# Side-chain replacements in a minibinder against a bacterial flavodoxin-like protein

The starting design is a helical minibinder of 67 residues that sits against a bacterial flavodoxin-like domain-containing protein, mainly through helices 3, 4 and 5 and a hydrophobic tail. All structures and outcomes here are computed predictions, and real binding may differ.

Target sequence: MSKIAVVYKSKYGATKKYAEWLSEDIGADLYLQDNCKVEILNSYDTIIYGGGIYASGIAGLSFIKKNYSKLKDKNITIFAVGASPYDEKAYNHLKEYNLSGDLENIKLFYLRGMFDLKNMTFKDKLLIGMLKGVLRKKDSSQFEPWEKALVESMDNVSDWTSRDNLKEIRKFLGV

Starting binder sequence: QSAYDKFSESQRERFKDFLRTKVGLTDEEIQENLDPFFDRMNFDEDKLEYILEKGDRKFFFLFLLFF

A model of the two together, with the target as the first chain:
């Protein structure tokens, strides 16, 4: 029987929600990346790594990169959690930016998480407020679809997480 | 230690130009937020160069804000 580990790093909680749901759905052991040394993973056939997106980086991905020589013969799948609506061009940039070289063939899933200003740092709140103002400079009738979607997302506390969003990952894993 | 201080004046000016011409910030908005941008982005040279060469307004907002 295949033995599966889910390893995650979460800044705002959405990645943790997905990691917990996935581990329950597929019978995987669950590890917080900060508590997970690579030697723990020796007994697993499949490694699923989940990280929140922060400034285009997948949080904690260096764990996989630094240990790749020890993990390369395992089945590795990654999910990245972000607050923005899905965009194919942005997904391709995320993949290129994070999974180049030896990692280029690793399967990457994008999962939409949460947007909640209450849980952000004061500096992030100020920056987000300025950026909302920049987007709103032009009349809303002139917004491209992605601008409208983003502005609407930034106006509310929103939780787009759903257990059903994991169905493609479960299908890929054959469970 | 500020990530801002590890970059050359030329690199900083190129990032300001990106913010002005591709993202659409005013000079005042750039000046007030440059340190927060560098702090949030946690650039190394490869990451900064990628943004300066490949980035655009959509990528900035969707990818660098909260993708």
């Amino acid at each position: 029987m295949s033995k599966i580990a889910v390893v995650y790093k979460s800044k705002y909680g959405a990645t943790k929600k997905y990691a917990e749901w996935l581990s329950e759905d597929i019978g995987a052991d669950l590890y917080l990346q900060d508590n997970c040394k690579v030697e723990i993973l020796n007994s697993y056939d499949t490694i699923i790594y989940g990280g929140g997106i922060y400034a285009s980086g997948i949080a904690g991905l260096s764990f996989i990169k630094k240990n790749y020589s020890k993990l390369k013969d395992k089945n590795i799948t990654i999910f990245a959690v972000g607050a923005s609506p899905y965009d194919e061009k942005a997904y391709n940039h995320l993949k290129e930016y994070n999974l180049s070289g030896d990692l280029e063939n690793i399967k990457l899933f994008y999962l939409r998480g949460m947007f909640d200003l209450k849980n952000m740092t004061f500096k992030d709140k100020l920056l987000i407020g300025m950026l909302k103002g920049v987007l709103r400079k032009k009349d809303s009738s002139q917004f491209e679809p992605w601008e409208k979607a983003l502005v609407e997302s930034m106006d509310n506390v929103s939780d787009w997480t759903s257990r059903d969003n994991l169905k493609e990952i479960r299908k890929f894993l054959g469970v | 230690q500020s990530a801002y201080d590890k970059f050359s004046e030329s690199q900083r000016e190129r990032f300001k130009d990106f913010l002005r011409t591709k993202v659409g910030l005013t000079d005042e908005e750039i000046q007030e937020n440059l340190d927060p941008f560098f702090d949030r982005m946690n650039f190394d040279e490869d990451k900064l160069e990628y943004i300066l060469e490949k980035g655009d307004r959509k990528f900035f907002f969707l990818f660098l804000l909260f993708f």

On binder helix 3, F37 lies against target L127, M130 and L131, and R40 forms a salt bridge with target D124. On helix 4, Y50 hydrogen-bonds to target H93 and E96. Helix 5 sets F61 among target L131, V134, L135, W146 and L150, while binder R57 and K58 pair with target E147 and D87. This is the initial working design.

## 1. F59Y+L64N

The predicted outcome of F59Y+L64N is a large loss of binding. Binder F59, in helix 5, rests against target H93, and tail residue L64 grazes target A55 and S56. Both replacements add polar groups, which may be costly to bury, but the mutant cannot be placed reliably on the target, so its contacts are unknown.

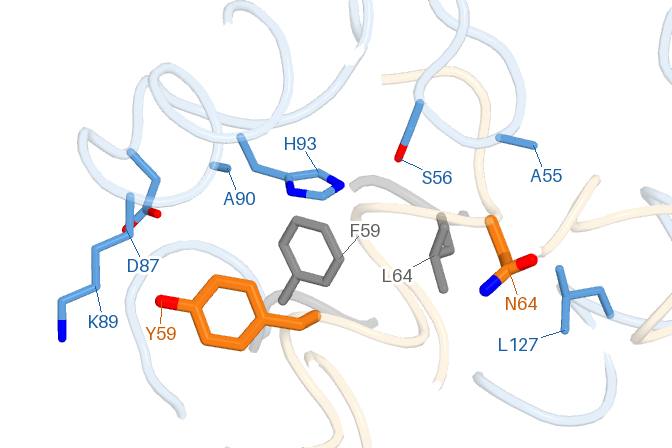
F59Y+L64N near target A55, S56 and H93, with old side chains in gray, new ones in orange and target residues in blue. The close-ups each come from a single predicted structure, whose polar contacts are dashed; the description keeps to bonds found in a majority of the models.

## 2. F60Q+L62I

The affinity of the F60Q+L62I mutant is estimated to be far below that of the working design. In binder helix 5, F60 contacts target L131 and L62 contacts target W146. No dependable complex emerges. Glutamine gives up a hydrophobic ring and isoleucine branches close to the backbone, so either could disturb the fit.

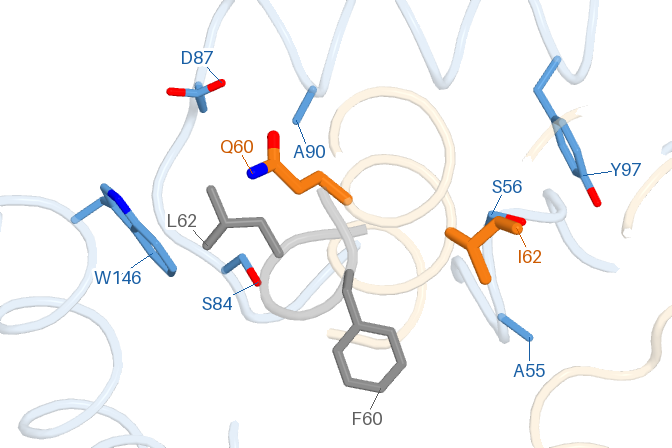
F60Q+L62I laid onto the earlier pose, near target S84, D87, Y97 and W146.

## 3. N33D+L62F

With N33D+L62F, the computed verdict is much worse binding. Binder N33, in helix 3, touches target M130, and binder L62 meets target W146. The mutant's position is uncertain; a charge beside methionine and a ring too bulky for the leucine site are both possible causes.

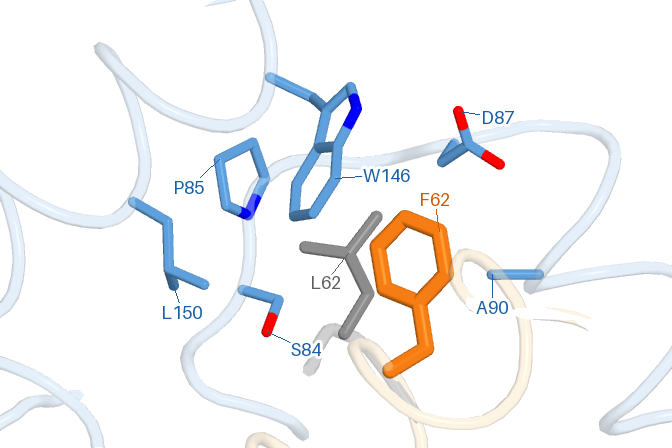
L62F overlaid on the earlier pose, among target S84, P85, D87 and W146.

## 4. K58R+L64N

K58R+L64N is predicted to leave a far weaker binder. Binder K58 pairs with target D87 and leans on W146, while binder L64 is only lightly engaged. Arginine preserves the charge, yet no trustworthy arrangement results. L64N is shared with mutant 1, which casts suspicion on it without isolating it.

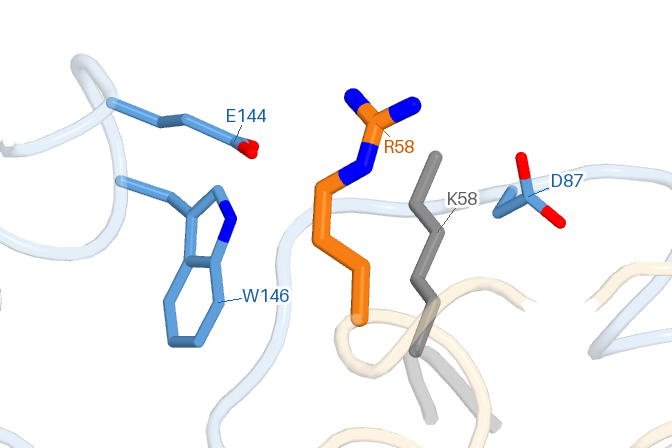
K58R beside target D87, E144 and W146.

## 5. F60I+F61L

In the F60I+F61L mutant, modelled recognition of the target is far poorer than in the working design. Both binder rings reach target L131, and F61 spans the wider hydrophobic patch around W146. Smaller aliphatic side chains may underfill this surface, although the new contacts cannot be established.

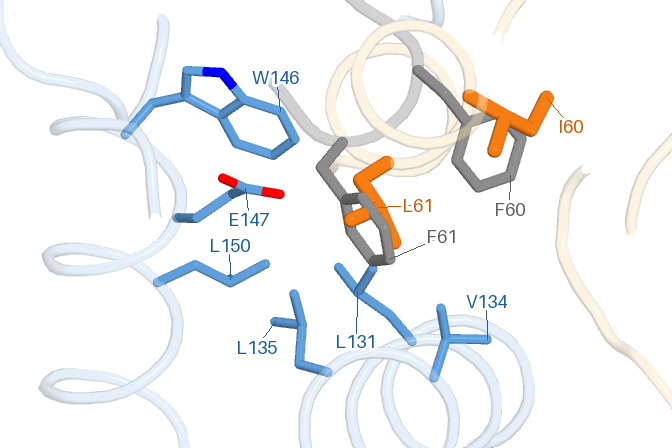
F60I+F61L with target L131, V134, L135, W146 and L150.

## 6. N33Y+L64F

The expected outcome of N33Y+L64F is a large gain in binding. Binder Y33 retains the contact with target M130 and extends to L126, while binder F64 settles against target A55, which leucine only brushed. Binder R40 and K47 also reach target A55, with K47 hydrogen-bonding to its backbone. The rings plausibly bury more nonpolar surface, though their contributions cannot be separated. This mutant becomes the working design.

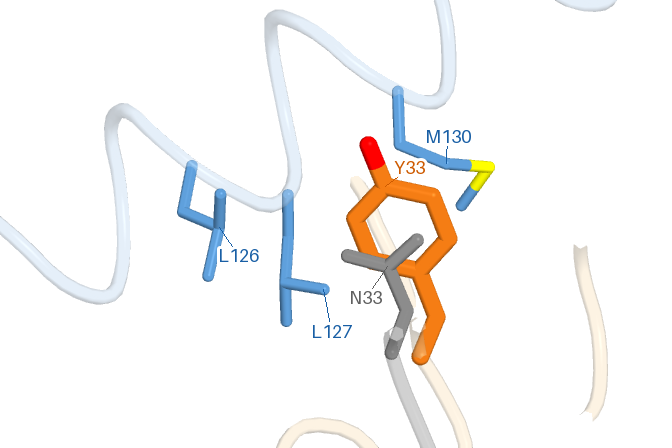
N33Y beside target L126, L127 and M130.

## 7. D46Y+K58R

For D46Y+K58R, estimated affinity is much lower than that of the working design. In binder helix 4, D46 skims target Y97, whereas Y46 contacts target H93 and hydrogen-bonds to the K89 backbone. Binder R58 stays against target W146 but loses lysine's contact with A90 and its salt bridge to D87. The lost bridge is a plausible cause, consistent with mutant 4, although binder K47 also loses its bond to target A55.

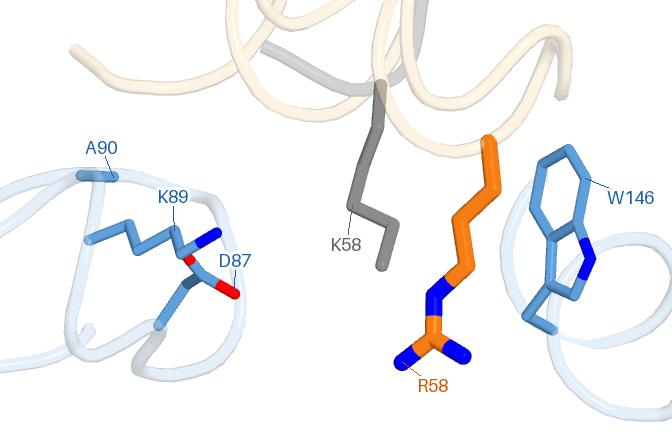
K58R near target D87, K89, A90 and W146.

## 8. R40L+D56E

Under R40L+D56E, predicted binding worsens sharply. Binder R40 lies along target Y54, A55 and L127 and pairs with D124; binder D56, in the loop before helix 5, makes only glancing contact with target H93. Leucine cannot form the salt bridge, and glutamate lengthens the loop's acidic side chain. Without a reliable model of this complex, the cause remains open.

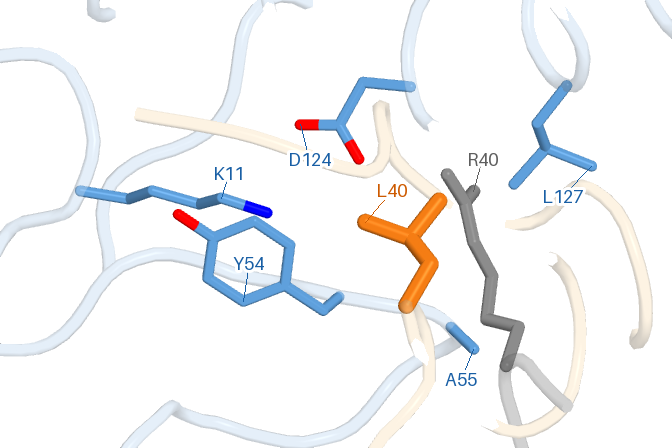
R40L among target K11, Y54, A55, D124 and L127.

## 9. F37L+K47Q

F37L+K47Q is expected to make a weaker binder. Binder L37 preserves the contacts with target L127 and M130. In helix 4, Q47 gains a hydrogen bond to target Y97 but gives up lysine's hold on target A55, and binder Y33 loses target L126. Either reduced bulk at position 37 or these rearrangements could be responsible.

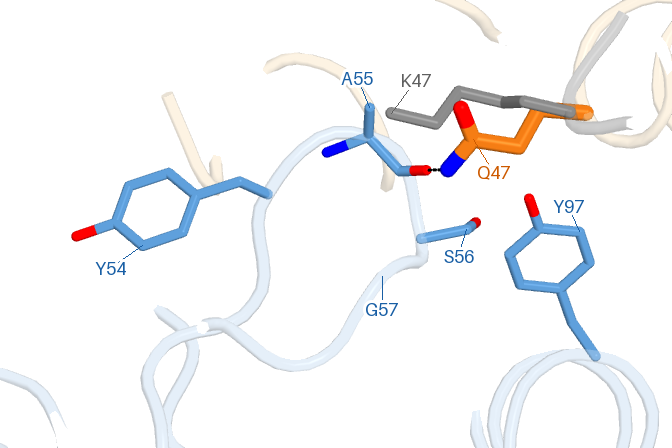
K47Q near target Y54, A55, S56 and Y97.

## 10. K58M+F59Y

With K58M+F59Y, computed recognition is poorer than in the working design. Binder M58 touches target K89 and W146 but cannot pair with D87. Binder Y59 keeps target H93 while losing S56 and L94, and the whole binder shifts. The result suggests that the lysine's charge, the phenylalanine's fit, or both help to seat helix 5.

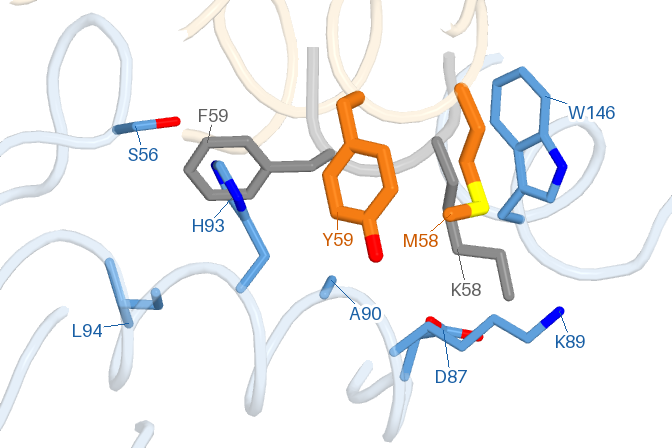
K58M+F59Y with target S56, D87, H93, L94 and W146.

## 11. F59M+F67A

The modelled outcome of F59M+F67A is a large loss of binding. In the working design, the terminal F67 lies among target Y12, Y54, M120 and D124, with backbone hydrogen bonds to A83 and S84. Binder A67 touches only target I53, and binder M59 retains only target H93. Removing these rings probably leaves too much surface uncovered.

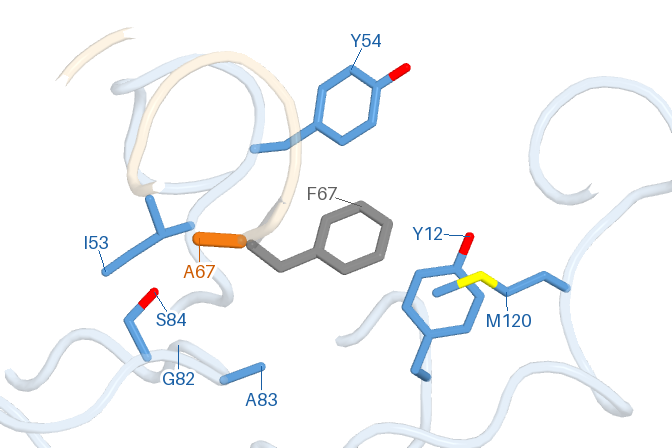
F67A near target Y12, I53, Y54, S84 and M120.

## 12. Y50R+L62A

The Y50R+L62A mutant's affinity is estimated to fall far short of the working design's. Binder Y50 combines hydrogen bonds to target H93 and E96 with packing against Y97. Binder L62 fills the space among target S84, P85, D87, W146 and L150. The mutant has no credible placement; arginine may imitate the ring poorly, and alanine may leave a cavity.

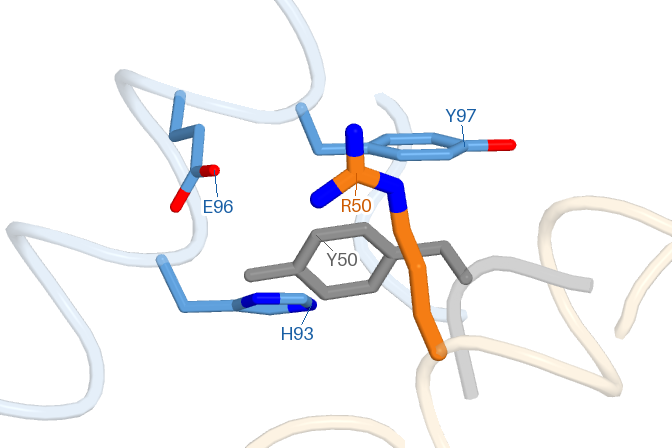
Y50R beside target H93, E96 and Y97.

## 13. P36N+F37Y

For P36N+F37Y, the predicted verdict is worse binding. In binder helix 3, P36 rests on target L126 and L127, but N36 makes no lasting contact. Binder Y37 adds target L126 to its predecessor's contacts, while binder Y33 loses that residue and binder D39 loses its salt bridge to target K123. Added polarity may suit this leucine-rich surface poorly.

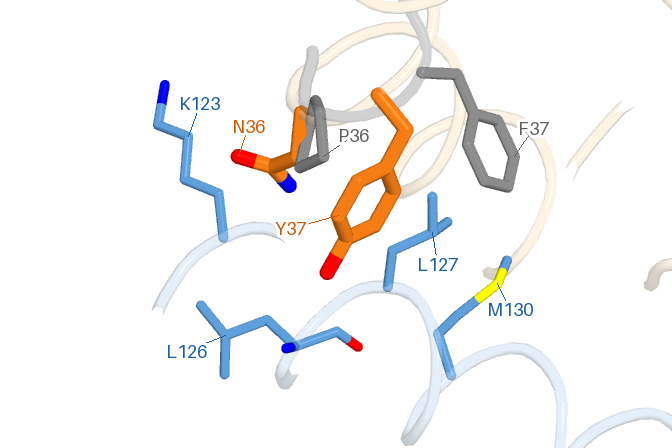
P36N+F37Y against target K123, L126, L127 and M130.

## 14. R40A+G55A

R40A+G55A is predicted to yield a stronger binder. Binder A40 keeps only target Y54, surrendering the salt bridge to D124. At binder loop position 55, alanine brushes target H93 where glycine had no persistent contact. Elsewhere, binder L25, F37 and M41 gain target M130, L131 and A55, respectively, while binder K47 releases target A55.

A small residue at position 40 may let helix 3 settle closer, as leucine in mutant 8 perhaps could not; alternatively, replacing glycine may stiffen the loop. Both replacements enter the working design.

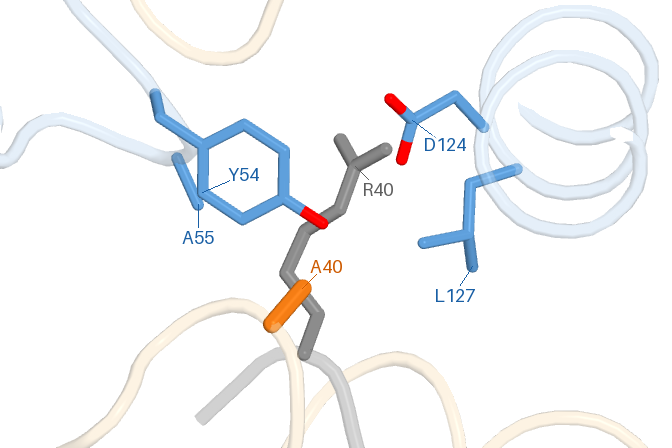
R40A near target Y54, A55, D124 and L127.

## 15. Y50F+F63A

In the Y50F+F63A mutant, expected recognition is much poorer than in the working design. Binder F50 keeps its packing but, lacking the hydroxyl, loses the hydrogen bonds to target H93 and E96. In helix 5, A63 preserves the backbone bond to target S56 but vacates the site formed by I53, A90, L94 and Y110. Either loss could account for the decline.

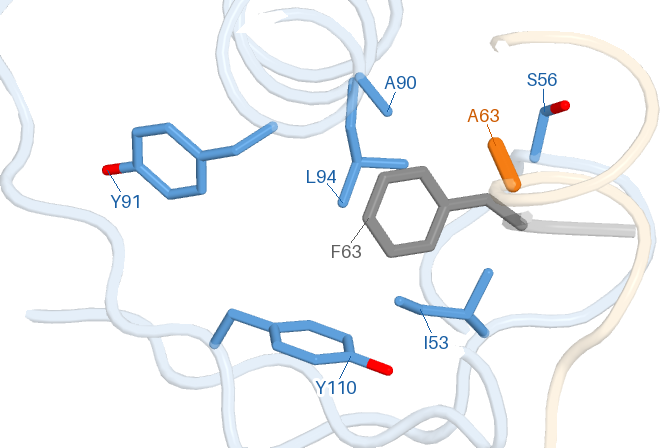
F63A among target I53, S56, A90, L94 and Y110.

## The final design and what the target favors

The best design is mutant 14, which carries N33Y+R40A+G55A+L64F. Its interface is modelled with confidence, and it is predicted to bind far better than the starting design.

Final binder sequence: QSAYDKFSESQRERFKDFLRTKVGLTDEEIQEYLDPFFDAMNFDEDKLEYILEKADRKFFFLFFLFF

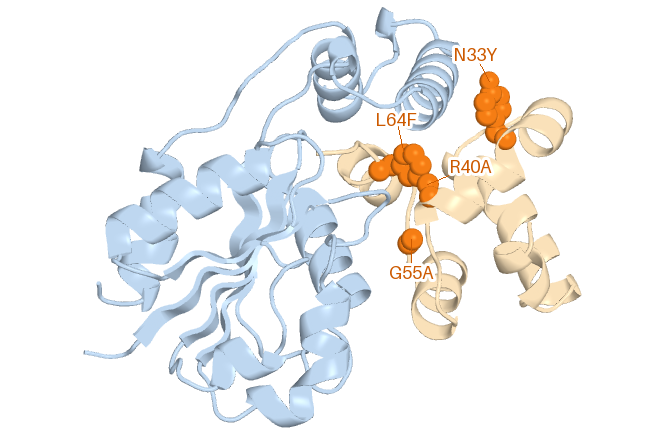
The final complex, with the target in pale blue, the binder in pale orange and side chains that differ from the start as orange spheres.

The predictions favor a broad hydrophobic interface rich in aromatic rings, although paired replacements make each positional preference an inference. Helix 5 carries its center, with binder F59 against target H93 and L94, binder F61 and L62 around target W146, and binder F63 beside target I53 and Y110. Phenylalanines at binder positions 60, 64 and 67 are also preferred. On helix 3, Y33, P36 and F37 cover the target surface from L126 to L131, and alanine at binder position 40 is favored together with alanine at 55.

Around this core, the predictions favor specific polar partners: binder K58 for target D87, and the hydroxyl of binder Y50 for target H93 and E96. They argue against shrinking the central rings, reshaping binder L62, adding polarity to the hydrophobic face, or assuming that arginine can stand in for lysine.